The surface covered by the binder was built largely from small residues: alanines, a proline and glycine-rich loops, together with a tyrosine, a glutamine and several acidic side chains. It belonged to an Activator of Hsp90 ATPase homologue 1/2-like C-terminal domain-containing protein.

Target sequence: MAEFRDSIEIEAPPQAVFEYLTTNEGMTAWMGQYADLDPVPGGRFTVDIAGYPVRGEYLAVEPFRRVVVSWGFAGSDELPAGASRVEFLLTPIAGGTRVDLRHVNLPEPEVRGHEYGWAHFMPRLAIAGAGGDAGPDRWQPLTD

Starting minibinder, 74 residues: ELSEEEEKAKRKFGRKRYKNAKKELKELKKENGGKNPGLIAEAEELLEKFRKSGDFRLFVKMQAVVRKIKRLLQ

The binder met this surface mainly with its first and third helices. From helix 1, F13 lay against the target's E11, A12, P13 and A130. From helix 3, F56 rested on the target's P13, Q15 and A16, and V60 on its Y20 and E25. All structures and outcomes described here were computed rather than measured, and real binding may differ. Each design was compared with the parent, meaning the best sequence up to that point.

The first design combined V to Y at position 60 with K to N at position 70, and computed binding went down sharply. In the parent, V60 sat against the target's Y20 and E25, while K70 formed a salt bridge with its D133. The variant could not be placed reliably. Crowding by tyrosine and loss of the charge pair were both plausible causes.

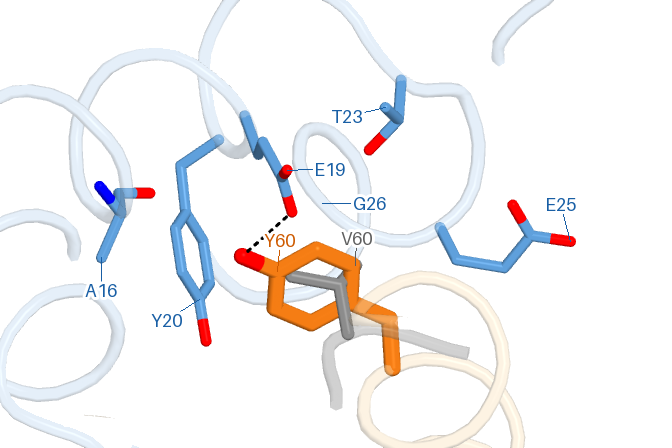
V to Y at position 60, with the old side chain in gray, the new one in orange, and target residues including Y20 and E25 in blue. Only one of the repeated predictions is pictured each time, with dashes for its possible hydrogen bonds; the discussion ignores those that don't recur across predictions.

With K to Y at position 10, predicted affinity was lower. The lysine, on helix 1, had only grazed the target's Q15, whereas tyrosine lay against both P13 and Q15. The added contact brought no benefit and left the decline unexplained.

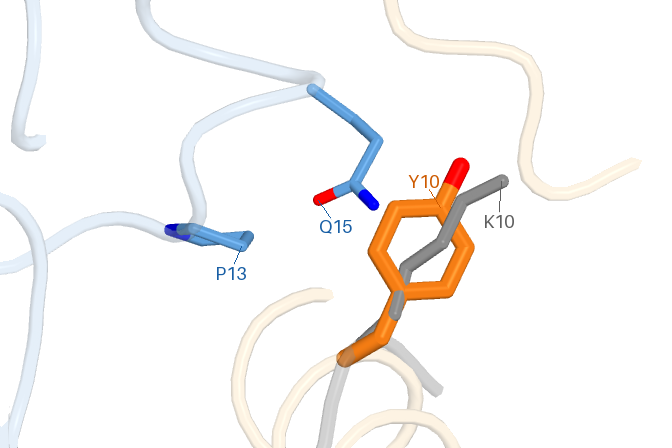
K to Y at position 10, beside the target's P13 and Q15.

A design pairing F to L at position 59 with M to Q at position 62 came out ahead in the prediction and became the parent. The contacts did not show why. Leucine gave up the ring's contact with the target's G131, neither residue at position 62 touched the target consistently, and the binder's Q63 lost its hydrogen bonds. One likely repulsion, between binder E24 and target D133, disappeared, but another arose between binder D55 and target E19.

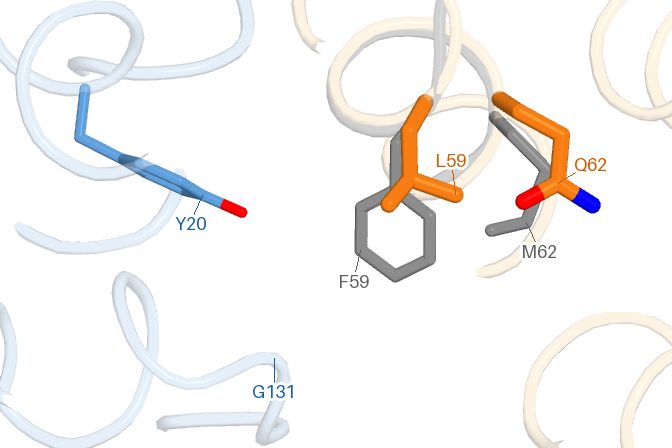
F to L at position 59 and M to Q at position 62, with the target's Y20 and G131.

Swapping F to V at position 56 was predicted to destabilize the complex greatly. The ring had covered the target's Q15 and A16, while valine touched A16 and E19. A short, branched side chain probably could not span the same patch, and valine is also less suited to a helix.

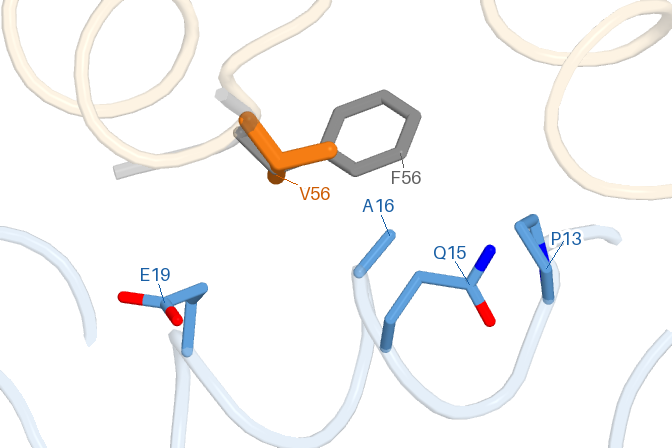
F to V at position 56, near the target's P13, Q15, A16 and E19.

Computed binding went down with K to Q at position 10 and F to L at position 56. Both new side chains kept their target partners, Q15 for the glutamine and Q15 and A16 for the leucine. Leucine may have covered them less fully than a flat ring, though its effect could not be separated from that of the other swap.

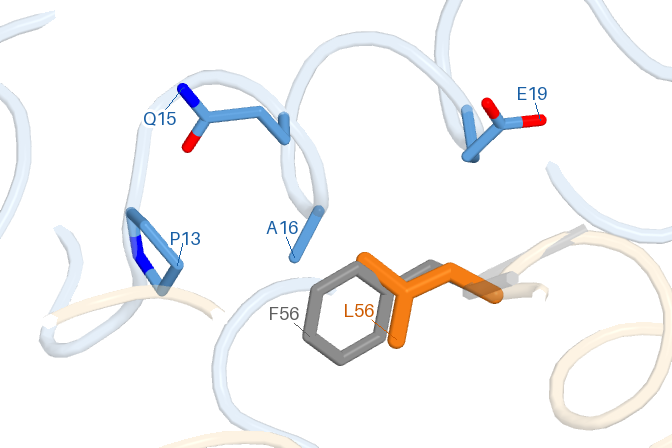
F to L at position 56, near the target's P13, Q15, A16 and E19.

The design with F to D at position 13 came out far behind in the prediction. Phenylalanine had lain across the target's A12, P13, A16 and A130, and with aspartate no dependable bound arrangement emerged. Those nonpolar side chains would offer a carboxylate little in return for shedding its water.

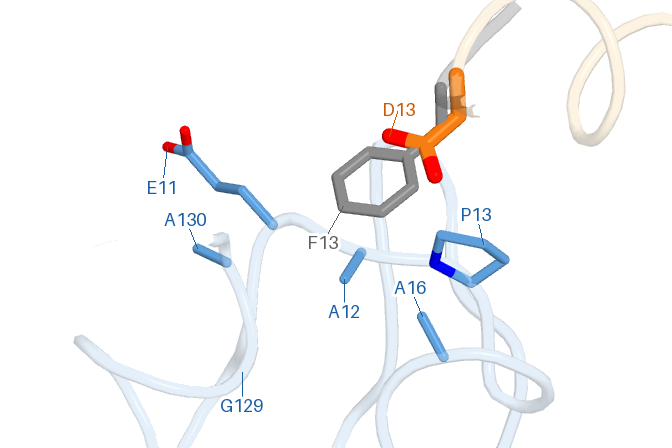
F to D at position 13, with the variant overlaid on the parent's pose near the target's A12, P13, A16 and A130.

When F to W at position 13 accompanied V to I at position 60, predicted affinity was much lower. Tryptophan kept the target's A12 and P13 but lost A16 and A130. Isoleucine added the target's E19 to valine's partners, Y20 and E25. Both swaps preserved hydrophobic character while adding bulk, which suggested that shape mattered at one or both sites.

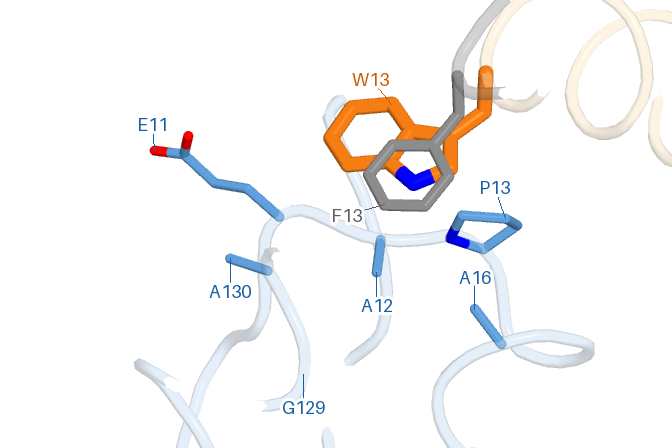
F to W at position 13, among the target's A12, P13, A16 and A130.

Together, R to T at position 17 and K to M at position 70 were predicted to destabilize the complex. The arginine had leaned on the target's G131 and the lysine had brushed its D133, but neither replacement held a lasting contact. Shorter reach and less positive charge beside an acidic surface may both have contributed.

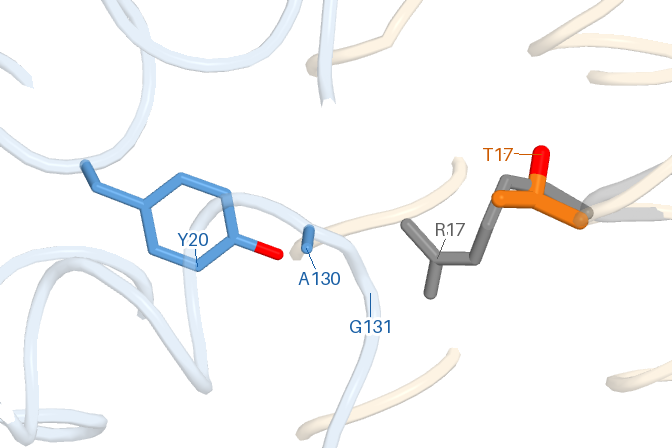
R to T at position 17, with the target's Y20, A130 and G131.

After Q to R at position 63, computed binding went up, and the swap was carried forward. Glutamine had scarcely reached the target's G131, whereas the longer arginine formed a hydrogen bond to its backbone. The binder's R17 gained a bond to the same backbone, and its K70 paired with the target's D133. Glycine leaves the main chain accessible, which probably suited these long hydrogen-bond donors.

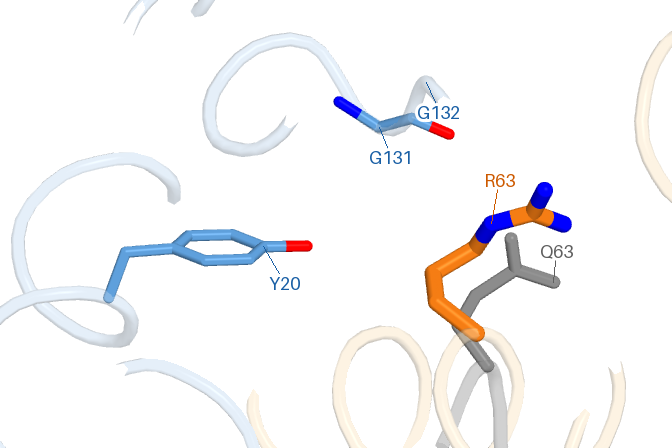
Q to R at position 63, beside the target's Y20, G131 and G132.

Predicted affinity was lower for R to I at position 67. This helix 3 arginine had bonded to the backbone of the target's E25 and rested on its A29. Isoleucine, whose side chain cannot make such a bond, instead met the target's D133, probably a poor partner for a hydrocarbon.

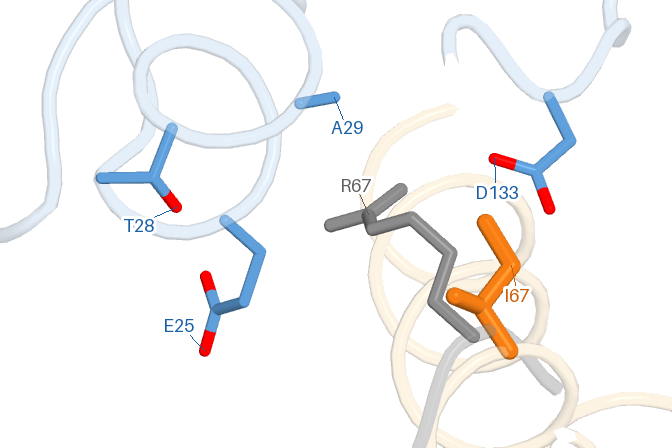
R to I at position 67, with the target's E25, T28, A29 and D133.

A design carrying F to R at position 13 and K to Y at position 70 fell far behind in the prediction. No trustworthy placement on the target resulted. The swaps removed both the ring on the target's alanine and proline patch and the salt bridge to its D133, so neither could be blamed alone.

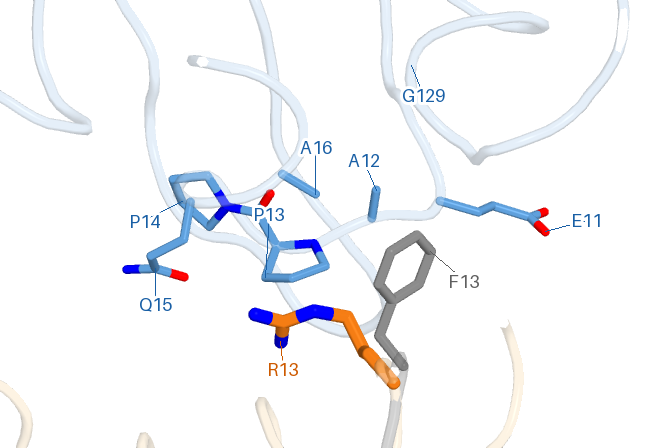
F to R at position 13, with the variant overlaid on the parent's pose near the target's A12, P13 and A16.

With F to W at position 56, computed binding went down. Tryptophan touched the same target residues as phenylalanine: P13, Q15 and A16. Nearby, however, the binder's F13 slipped from the target's A16 and A130 toward E11 and G96, and the binder's R17 moved its backbone bond from G131 to G129. The larger ring may have disturbed the fit without winning a new partner.

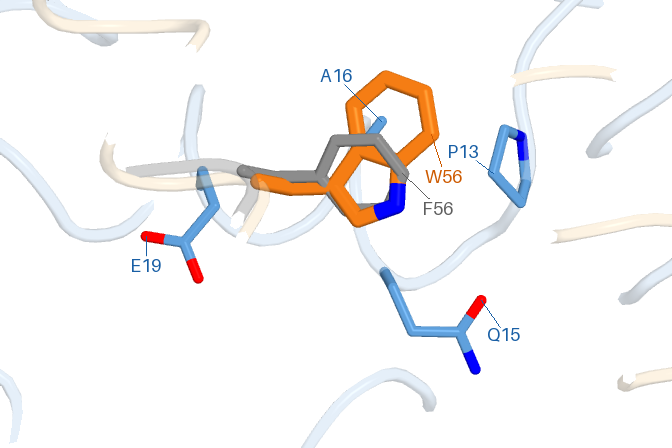
F to W at position 56, near the target's P13, Q15, A16 and E19.

The swap of R to K at position 63 was predicted to destabilize the complex severely. Lysine only skimmed the target's G131 and G132, and the bonds to the G131 backbone from binder positions 63 and 17 both vanished. Since the charge was unchanged, arginine's advantage apparently lay in its reach and its broad guanidinium group.

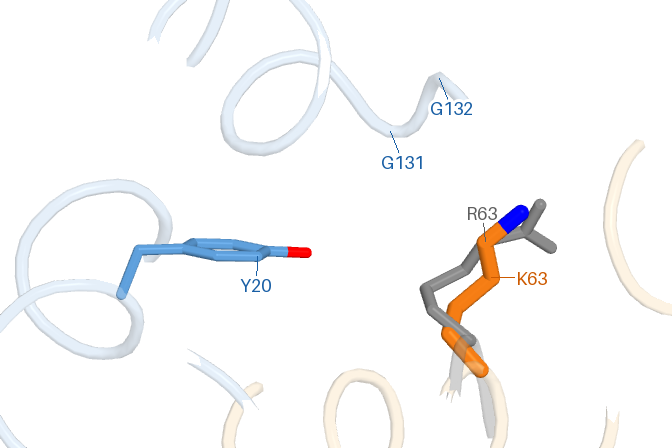
R to K at position 63, beside the target's Y20, G131 and G132.

Combining L to T at position 2 with F to L at position 13 left predicted affinity far lower. Threonine, in a loop near the binder's N-terminus, lost contact with the target's Q15. The new leucine touched the target's E11 and A12 but no longer P13, A16 or A130. The whole binder shifted, as might follow from weakening two nonpolar footholds at once.

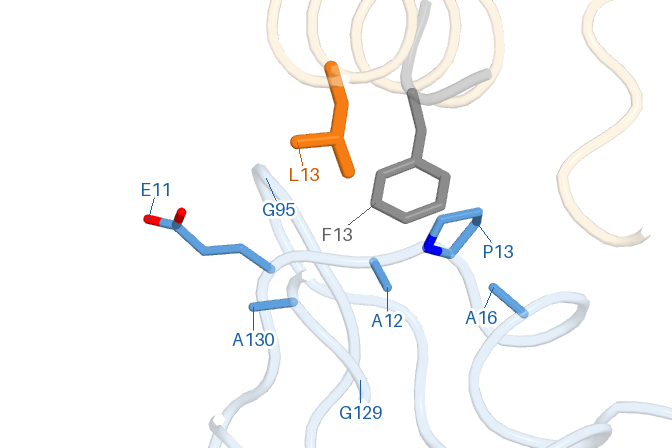
F to L at position 13, among the target's E11, A12, P13, A16 and A130.

For F to Q at position 13 with R to Y at position 17, computed binding went down steeply. Glutamine kept the target's A12 and P13 and bonded to its G95 backbone, but gave up A16 and A130. Tyrosine traded arginine's hold on the target's G131 for contact with A12 and A130 and a backbone bond to G129. These new interactions apparently could not repay what was lost.

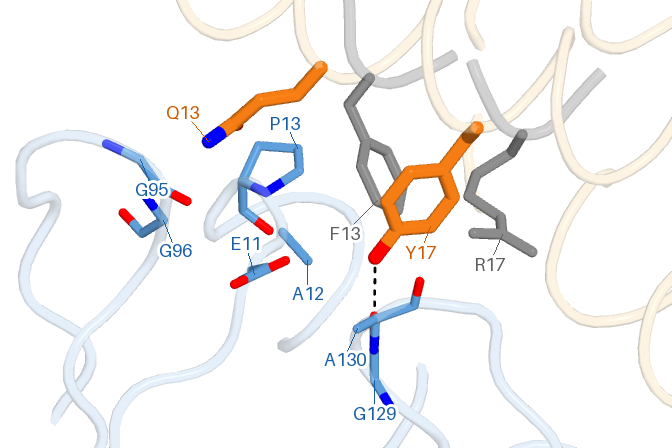
F to Q at position 13 and R to Y at position 17, with the target's A12, P13, G95, G129 and A130.

The pairing of R to F at position 17 with L to F at position 59 was predicted to stabilize the complex, and this design became the parent. F17 gave up arginine's hydrogen bond but spread over the target's A12, A130 and G131, while the restored F59 touched G131, as leucine had not. The binder's F13 moved from the target's A16 and A130 toward E11 and G96, its K16 formed a salt bridge with E11, and its R63 lost the bond to G131. Broader nonpolar cover plausibly outweighed the lost bonds, although neither swap was tested alone.

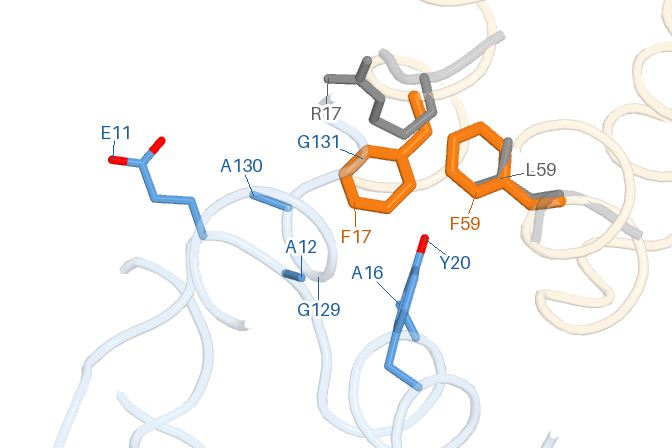
R to F at position 17 and L to F at position 59, with the target's A12, Y20, A130 and G131.

With F to K at position 13, the design came out far behind in the prediction. The ring had covered the target's E11, A12, P13 and G96, whereas lysine made only glancing contact with its Q15. Salt bridges from the binder's K16 and K61 also disappeared, suggesting that the ring had helped hold both helices in place.

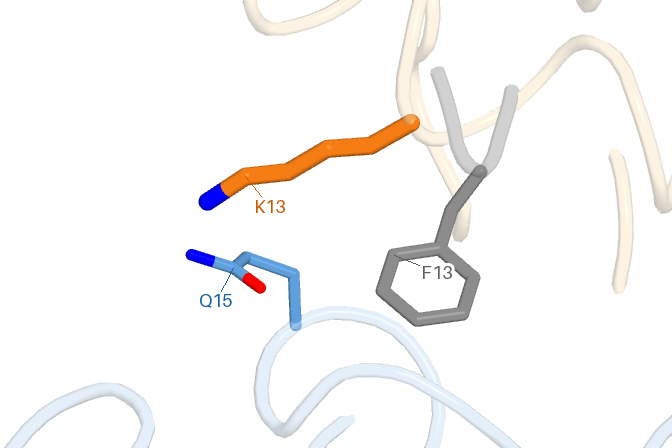
F to K at position 13, with the parent overlaid on the variant's pose near the target's Q15.

The best design overall came out far ahead of the start in the prediction. It differed by R to F at position 17, M to Q at position 62 and Q to R at position 63, position 59 having returned to phenylalanine.

Final sequence: ELSEEEEKAKRKFGRKFYKNAKKELKELKKENGGKNPGLIAEAEELLEKFRKSGDFRLFVKQRAVVRKIKRLLQ

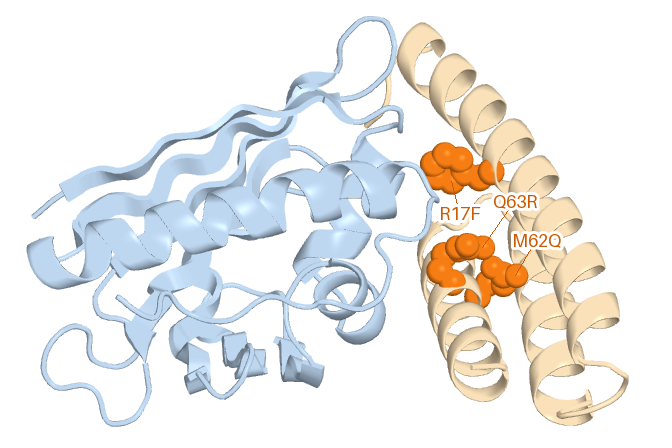
The whole final complex, with the target in pale blue, the binder in pale orange, and side chains that differ from the start as orange spheres.

On this target, the predictions favored phenylalanine rings laid over small residues. Binder position 13 covered the patch around the target's A12 and P13, and every design that replaced its phenylalanine fared far worse, though several carried a second swap. At binder position 56, facing the target's P13, Q15 and A16, phenylalanine was preferred to both the smaller valine and the larger tryptophan. Phenylalanines at binder positions 17 and 59 were favored as a pair beside the target's G131. Valine remained the choice at position 60, where larger residues were tried only alongside other swaps.

Around this core, the predictions favored long, basic side chains. Arginine beat glutamine and lysine at binder position 63, even though its backbone bond did not persist in the final design, and it beat isoleucine at position 67. The binder's K16, K61 and K70 paired with the target's E11, E25 and D133, respectively, although their individual worth was not isolated. The changes to avoid, by these predictions, were a charged or polar residue at position 13, a different size of side chain at positions 13 and 56, and a shorter replacement for the arginine at 63 or 67.